# An antibody Fv against a Tox-HNH-HHH domain

The surface this Fv covers is mostly loops, including a stretch rich in prolines and charges, with short helical segments alongside. It belongs to a Tox-HNH-HHH domain-containing protein from Enterobacterales. All structures here are computer models, and every binding effect is predicted from them, not measured.

Target: MPRGNNPYQTRINPKFPNRPDPEYSIDTSTFTKGKTTANGGIRNNQEFWQQWKDLQPDSLSKSNSYRINELGLSPKIDEQWIKMFPEHANYKGDTIIHHHVDFGRYAIPVPSSTHVGSGGVWHTK

Starting design: VH: QVQLVQSGAEVKKPGSSVKVSCKVSGGSINHRYTNWVRQAPGQGLEWMGRILARLGEINYAQKFQGRVTITADESTSTAYMELSSLRSEDTAVYYCARRGDPGRKRIWGQGTMVTVSS VL: DIQMTQSPSSLSASVGDRVTITCQASQDIYHWLNWYQHKPGKAPNLLISDADILQTGVPSRFSGSGSGTHFTFTISSLQPEDIATYYCQHYSVAGTWTFGQGTKLEIK

Predicted complex (target, then binder):
């Protein structure tokens, strides 16, 4: 795999202008169900978005809240999300993926296009 | 507009404790980390720790582990930092800080001077 | 643990001079670095976030650059009100903050 295995750093592709915001990371080691990552995190998209909703309700439109709460789906980048994350303005309509960093303990929200386009850069386990 | 308002200056004796408060005005404490930073005279800025009140998540800087206790009261929108076993080296201005808007990512309290002297 | 080393520790310059301050990280921190201005009697003021993003209301004479381990902060034309101590700061996904030791800027 071309991604780094440095346990102390997250690898980020500098060619993508939309930079993930590490200050909105969620510690996934407290999640209750899912596969364990190398650094003790737990992969669970539903728990990530439930915790995100509790922490950042102002980032979520009614539509996105409905997607999370009633449909069990990831939110989409929309006008309300962009008010909090203007760096995502060029990705309106993308699904927002929870992306594990720091060998999987923490997760951050990223637009799906940046995840797919960077390939292995975002996959830190 | 969100503001952080800290408690007033304190003079303390060595061996005692101090508890500094940081009240969030115009917003809620629940959804953002409240960070604590200090600066001793003639020294640089030092991160002490943080709390996320909604989840009870707390992180301490290794240097202060065991002496610092960070808490929050959701009903009053107030975070607290308590430093125990005070020494003269703990004389400093203590700040709280949190994330603001994307274009102004940090909001800081006005600072609290704590003086530790005999 | 990540260490942040600033250079120089202090400097004195004239109004209108170009001022450059550098910050080195002990490990690759990508672009996760802020620059602060701290004036006596005031709270620290964030000038540059994410290595190179100018904060709202901050004059355009301030800029930042770099990624990885080497970062540069520049004042293109020093003004009298720029007397302050400047700090770089790393912020991690684990939520830890690490400040450089600071650079005291004085005007001749």
């Amino acid at each position: 795999m071309p991604r780094g295995n440095n346990p102390y750093q997250t690898r980020i592709n500098p060619k993508f202008p939309n930079r993930p915001d590490p200050e909105y990371s969620i510690d996934t080691s407290t999640f209750t169900k899912g596969k364990t990552t190398a650094n003790g995190g737990i992969r669970n998209n539903q728990e990530f978005w439930q915790q995100w909703k509790d922490l950042q309700p102002d980032s979520l439109s009614k539509s996105n809240s409905y997607r999370i709460n009633e449909l069990g789906l990831s939110p989409k980048i929309d006008e309300q999300w962009i008010k909090m994350f203007p760096e995502h303005a060029n990705y309106k309509g993308d699904t927002i993926i929870h992306h594990h960093v720091d060998f999987g303990r923490y997760a951050i929200p990223v637009p799906s296009s940046t995840h797919v386009g960077s390939g292995g850069v975002w996959h830190t386990k | 507009q969100v503001q952080l308002v800290q408690s007033g200056a304190e003079v303390k004796k060595p061996g005692s404790s101090v508890k500094v408060s940081c009240k969030v005005s115009g917003g809620s404490i629940n959804h953002r980390y409240t960070n604590w930073v200090r600066q001793a005279p003639g020294q640089g800025l030092e991160w002490m720790g943080r709390i996320l009140a909604r989840l009870g998540e707390i992180n301490y800087a290794q240097k202060f582990q065991g002496r610092v206790t960070i808490t929050a009261d959701e009903s009053t929108s107030t975070a607290y930092m308590e430093l125990s076993s005070l020494r003269s080296e703990d004389t400093a201005v203590y700040y709280c800080a949190r994330r603001g808007d994307p274009g102004r990512k940090r909001i800081w309290g006005q600072g609290t001077m704590v003086t530790v002297s005999s | 643990d990540i260490q942040m080393t600033q250079s120089p520790s202090s400097l004195s310059a004239s109004v209108g001079d170009r001022v450059t301050i550098t910050c080195q990280a002990s490990q690759d921190i990508y672009h996760w670095l802020n620059w602060y201005q701290h004036k006596p009697g005031k709270a620290p003021n964030l000038l540059i976030s994410d290595a190179d993003i100018l904060q709202t209301g901050v004059p355009s004479r301030f800029s930042g650059s770099g990624s990885g381990t080497h970062f540069t902060f520049t004042i293109s034309s020093l003004q009298p009100e720029d007397i302050a101590t400047y700090y770089c700061q790393h912020y991690s996904v684990a939520g830890t903050w690490t400040f450089g030791q600071g650079t005291k800027l004085e005007i001749k």

Numbering is sequential along each chain. Binder residues carry VH or VL, and bare residues are the target's. Each variant is made from, and compared with, the working design, the best so far.

## The P22–E23 loop and its surroundings

Would VL Y91L hurt how this binder sticks to the target? No, it is predicted to help. In CDR-L3, leucine rests against P22 and E23 just as tyrosine did, so a smaller nonpolar side chain may simply fit better. VH R54 also gains packing against D54. The swap enters the working design.

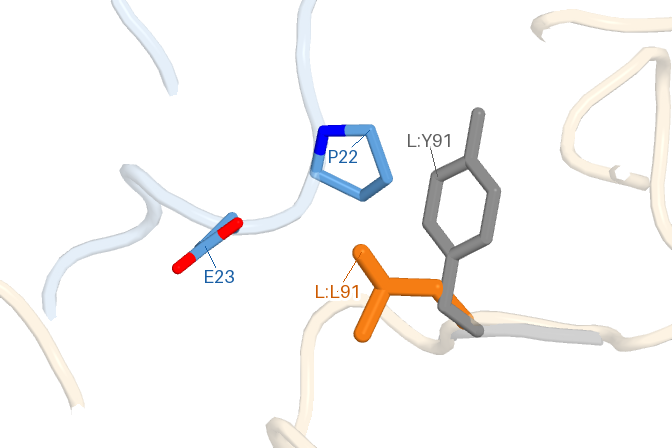
VL Y91L beside P22 and E23, with the old side chain gray, the new one orange and target residues blue. Dashes in these pictures mark polar contacts in a single prediction; a bond that most other predictions lack is treated as absent in the text.

Where does VH R54T + VL Y30N land relative to the working design? Below it, by prediction. Threonine gives up CDR-H2's salt bridge to D54. Asparagine loses CDR-L1's hydrogen bond to D102 and only grazes Y8 and T10. Other VL residues pick up Y8, apparently without compensating, and either swap could be responsible.

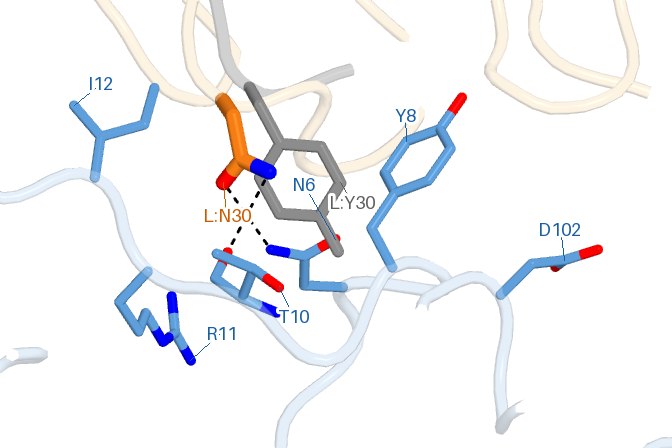
VL Y30N with Y8, T10 and D102.

Does modelled binding drop with VH R99V? Yes, it drops. This CDR-H3 arginine forms a salt bridge with D21 and both hydrogen-bonds to and lies against Y24. Valine, short and uncharged, meets only E23. The pose shifts and contacts with Q56, P86 and R19 go, suggesting that the arginine helps position the Fv.

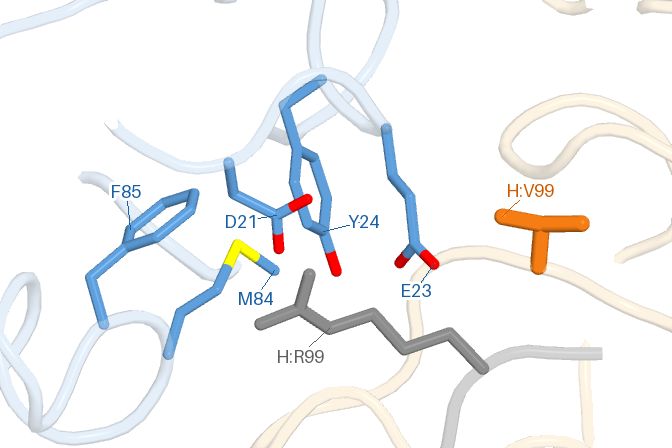
VH R99V with D21, E23 and Y24.

Does VH R50Y push predicted affinity up or down? Sharply down. The CDR-H2 arginine has no persistent target contact, and the variant cannot be placed reliably, so contacts offer no explanation. The arginine may support neighbouring loops.

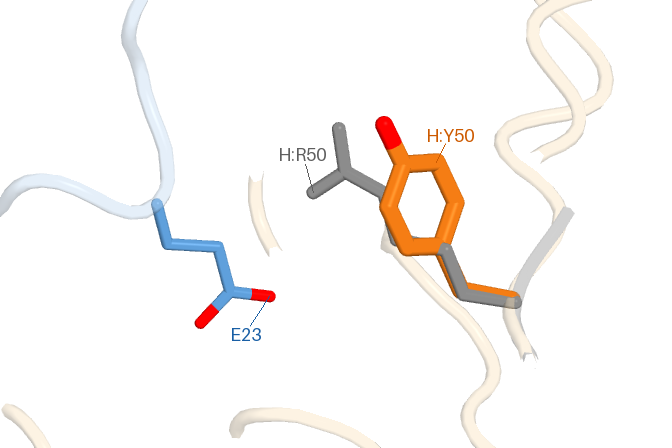
VH R50Y near E23, with the variant laid onto the earlier pose.

## The R19 side and the interface edges

What is the expected affinity change for VH R104G + VL H31Y? A large decrease. In CDR-L1, tyrosine keeps histidine's contact with R19 and adds W122. Neither arginine nor glycine at VH 104 holds the target consistently in this comparison. Glycine might loosen CDR-H3, but the contacts leave the loss unexplained.

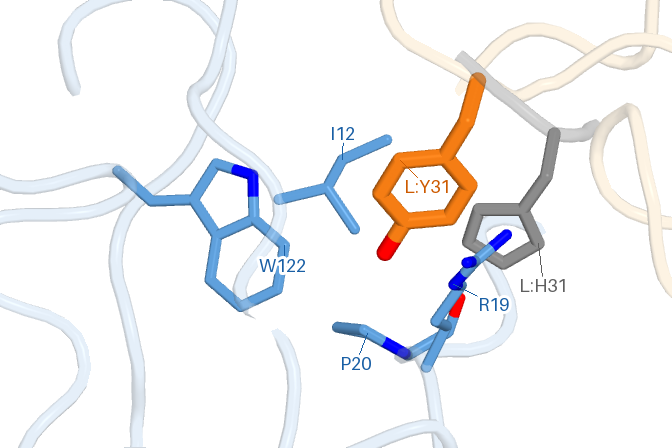
VL H31Y with R19 and W122.

What is the expected binding outcome of VL H31Q + W32Y? Probably much diminished binding. Glutamine hardly reaches R19. Tryptophan hydrogen-bonds to the P20 backbone and covers P22 and V101, whereas tyrosine lies against Y8 instead. Losing that broad ring is a plausible cause, though the swaps are not separated.

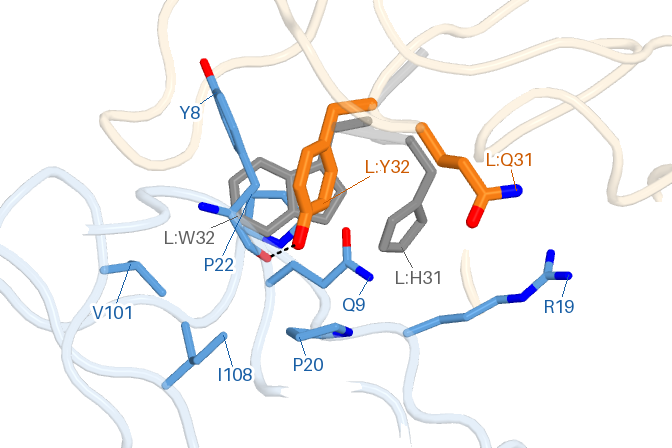
VL H31Q + W32Y with Y8, R19, P20, P22 and V101.

Would VL S92R hurt binding? Yes, it is predicted to hurt badly. The CDR-L3 serine only brushes P22, and with arginine no trustworthy pose emerges. There may be too little room for a long, charged side chain.

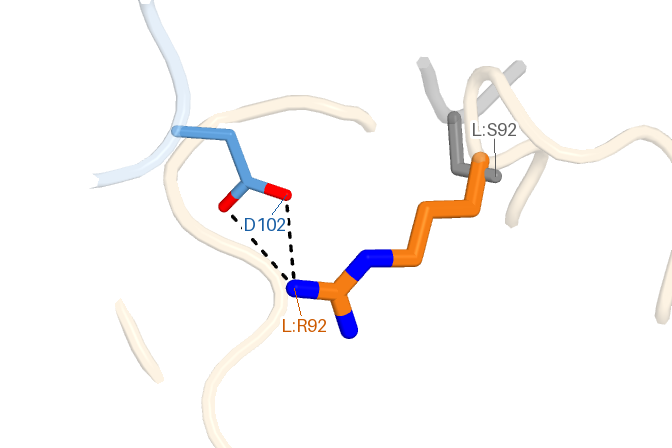
VL S92R near D102.

Where does VH H31F + VL L91Y land in the predictions? Below the working design. The CDR-H1 histidine hydrogen-bonds to the D54 and L55 backbone, which phenylalanine's ring cannot do, and only packing on P57 survives. VL L91Y keeps its contacts but undoes the earlier gain, so phenylalanine's share is uncertain.

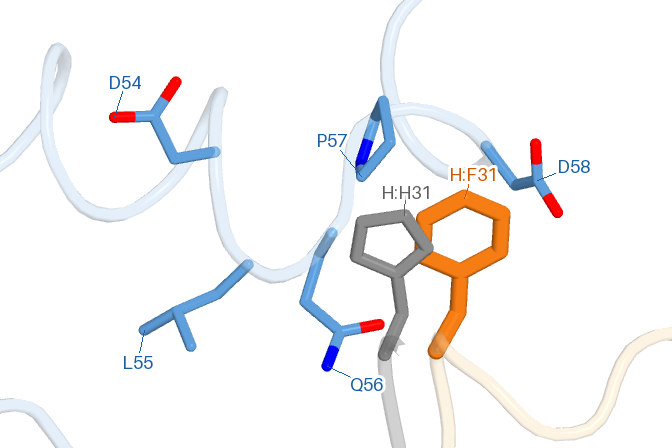
VH H31F with D54, L55, Q56 and P57.

Does computed binding drop with VL D50Y? Yes, it falls. In CDR-L2, a backbone hydrogen bond to R19 gives way to packing on R19 and D21 and a hydrogen bond to D21. VH loses packing on D54 and P86, so the ring may nudge the Fv aside. It also removes a negative charge near R19.

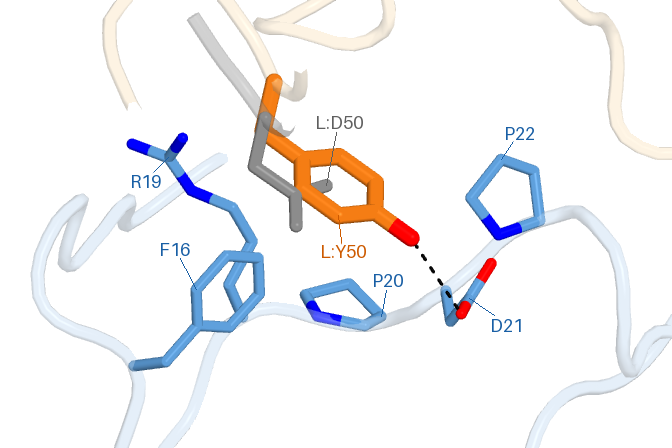
VL D50Y with R19 and D21.

## CDR-H2, the light-chain acids and the D54–L55 helix

Does VH L55M push modelled affinity up or down? Neither direction, it seems. Methionine, similarly nonpolar, lies against the target's L55 as leucine does. VH R54 lets go of D54 and VH P102 of P86, at no evident cost. Leucine stays.

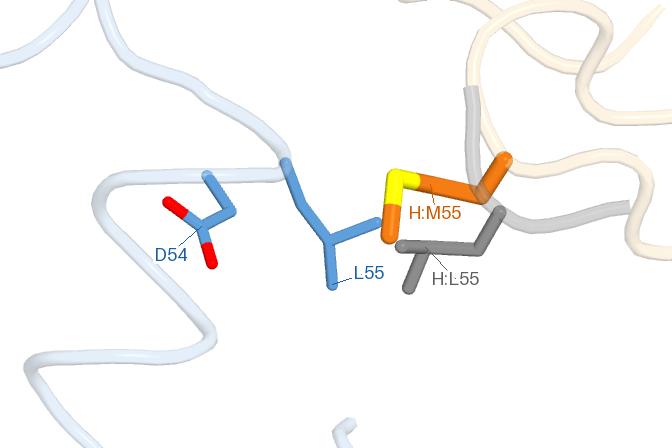
VH L55M with the target's D54 and L55.

What is the expected affinity change for VL D52H? A steep decrease. The CDR-L2 aspartate forms a salt bridge with R19, which mostly neutral histidine cannot replace. The variant has no dependable pose, so blaming the lost charge pair is an inference.

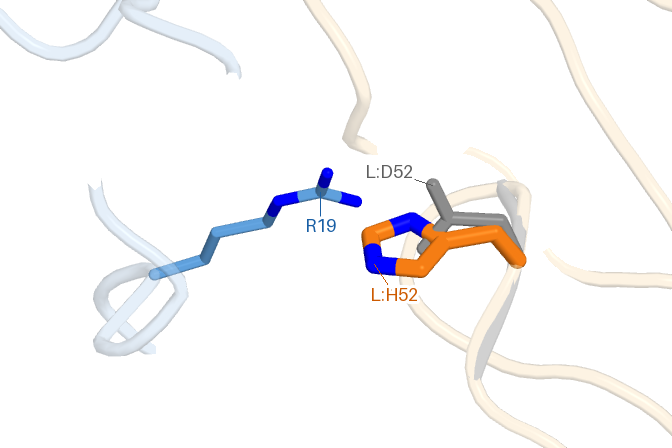
VL D52H near R19, with the variant laid onto the earlier pose.

What is the expected binding outcome of VH R54T + E57I? Probably improved binding, and both swaps are kept. Threonine again surrenders the D54 salt bridge, VH H31 loses packing on L55, and neither glutamate nor isoleucine at VH 57 steadily meets the target. Contacts do not explain the gain, though shedding an acid near an acidic surface might help. The result casts suspicion on VL Y30N in the earlier pairing.

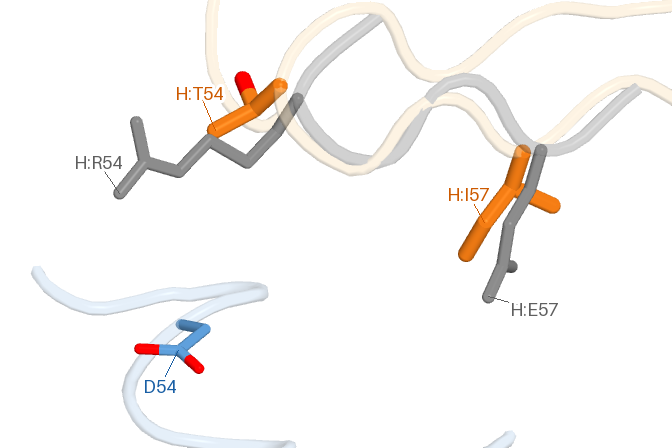
VH R54T + E57I with D54.

Would VL D28E hurt binding? No, the prediction shows no real effect. The longer acid loses CDR-L1's salt bridge to R11, suggesting that this pair contributes little. Aspartate stays.

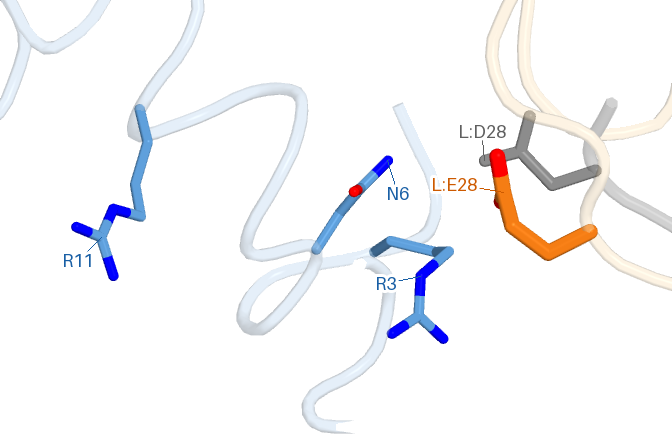
VL D28E with R3, N6 and R11.

## The loop from R19 to Y24

Where does VH R106Y land relative to the working design? Above it, by prediction, and it is carried forward. In CDR-H3, a salt bridge to E23 becomes a hydrogen bond plus packing. VH R99 trades packing on Y24 for E23, while VL V93 loses some packing. Enclosing the glutamate may be worth more than another positive charge.

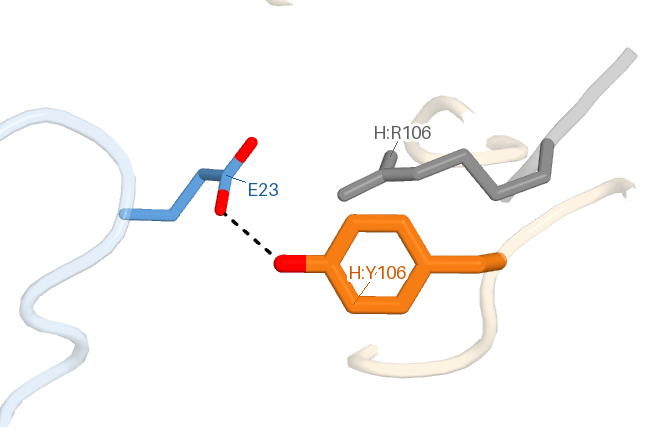
VH R106Y with E23.

Does predicted binding drop with VL H31G? No, it holds steady. Glycine gives up histidine's contact with R19, so that contact looks dispensable. The earlier losses involving this position may instead reflect the incoming side chains or the accompanying swaps. Histidine stays.

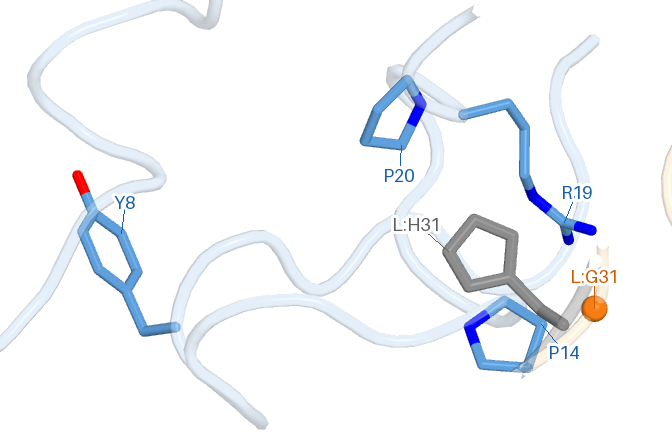
VL H31G with R19 and P20.

Does VH Y33I + VL L91K push computed affinity up or down? Far down. In CDR-H1, isoleucine presses on E23, which tyrosine only skims. Lysine exchanges leucine's packing on P22 and E23 for salt bridges to D21 and E23, while VH H31 and VH R32 lose hydrogen bonds to D54 and Q56. Burying lysine's charge may be costly, but either swap could be at fault.

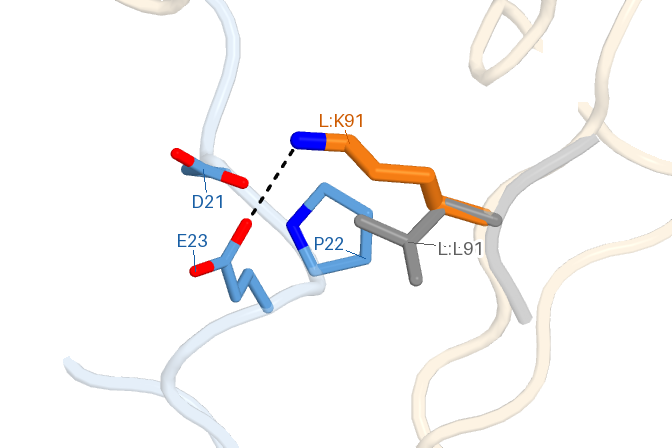
VL L91K with D21, P22 and E23.

What is the expected affinity change for VH D101A? None to speak of. The CDR-H3 aspartate makes only glancing contact with Y24 and alanine makes no lasting one, so little seems at stake. The swap is not kept.

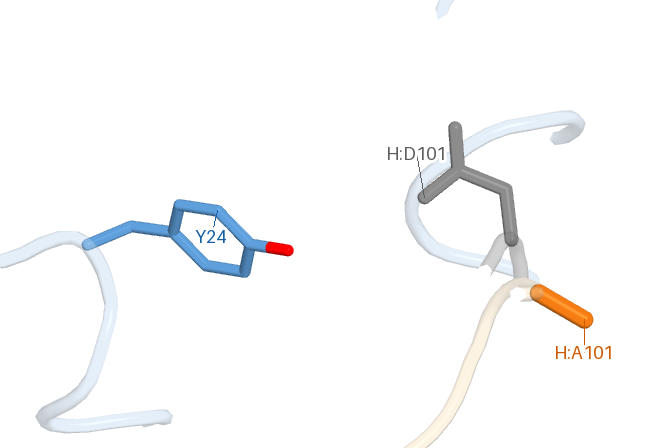
VH D101A near Y24.

## What this target wants

The best design carries VL Y91L and VH R54T + E57I + R106Y. It is predicted to bind far better than the start, with a confidently modelled interface.

Final design: VH: QVQLVQSGAEVKKPGSSVKVSCKVSGGSINHRYTNWVRQAPGQGLEWMGRILATLGIINYAQKFQGRVTITADESTSTAYMELSSLRSEDTAVYYCARRGDPGRKYIWGQGTMVTVSS VL: DIQMTQSPSSLSASVGDRVTITCQASQDIYHWLNWYQHKPGKAPNLLISDADILQTGVPSRFSGSGSGTHFTFTISSLQPEDIATYYCQHLSVAGTWTFGQGTKLEIK

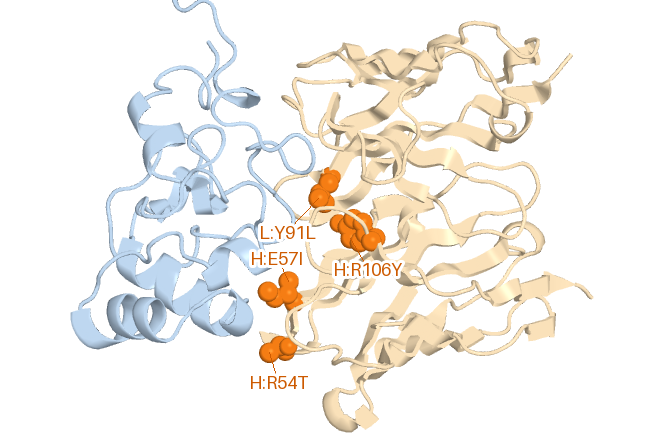
The final complex, with the target pale blue, the binder pale orange and side chains that differ from the start as orange spheres.

The predictions favor a close fit around the loop from R19 to Y24: an acid at VL 52 for R19, arginine at VH 99 for D21 and E23, tyrosine at VH 106 for E23, and leucine at VL 91 against P22. VH R104 also pairs with D21 and E87 in the final model.

With less certainty, they favor keeping VL W32 over P22 and V101, VL Y30 bonded to D102, and VH H31 bonded to the helix backbone at D54 and L55. VH T54 and VH I57 are supported only as a pair. VL 28, VL 31, VH 55 and VH 101 each tolerate a conservative or smaller replacement.

The models argue against bulk at VL 50 and VL 92, and against tyrosine in place of VH R50 despite its lack of steady contact. Salt bridges are a poor guide by themselves, since those to D54 and R11 appear expendable and adding them does not guarantee better predicted binding.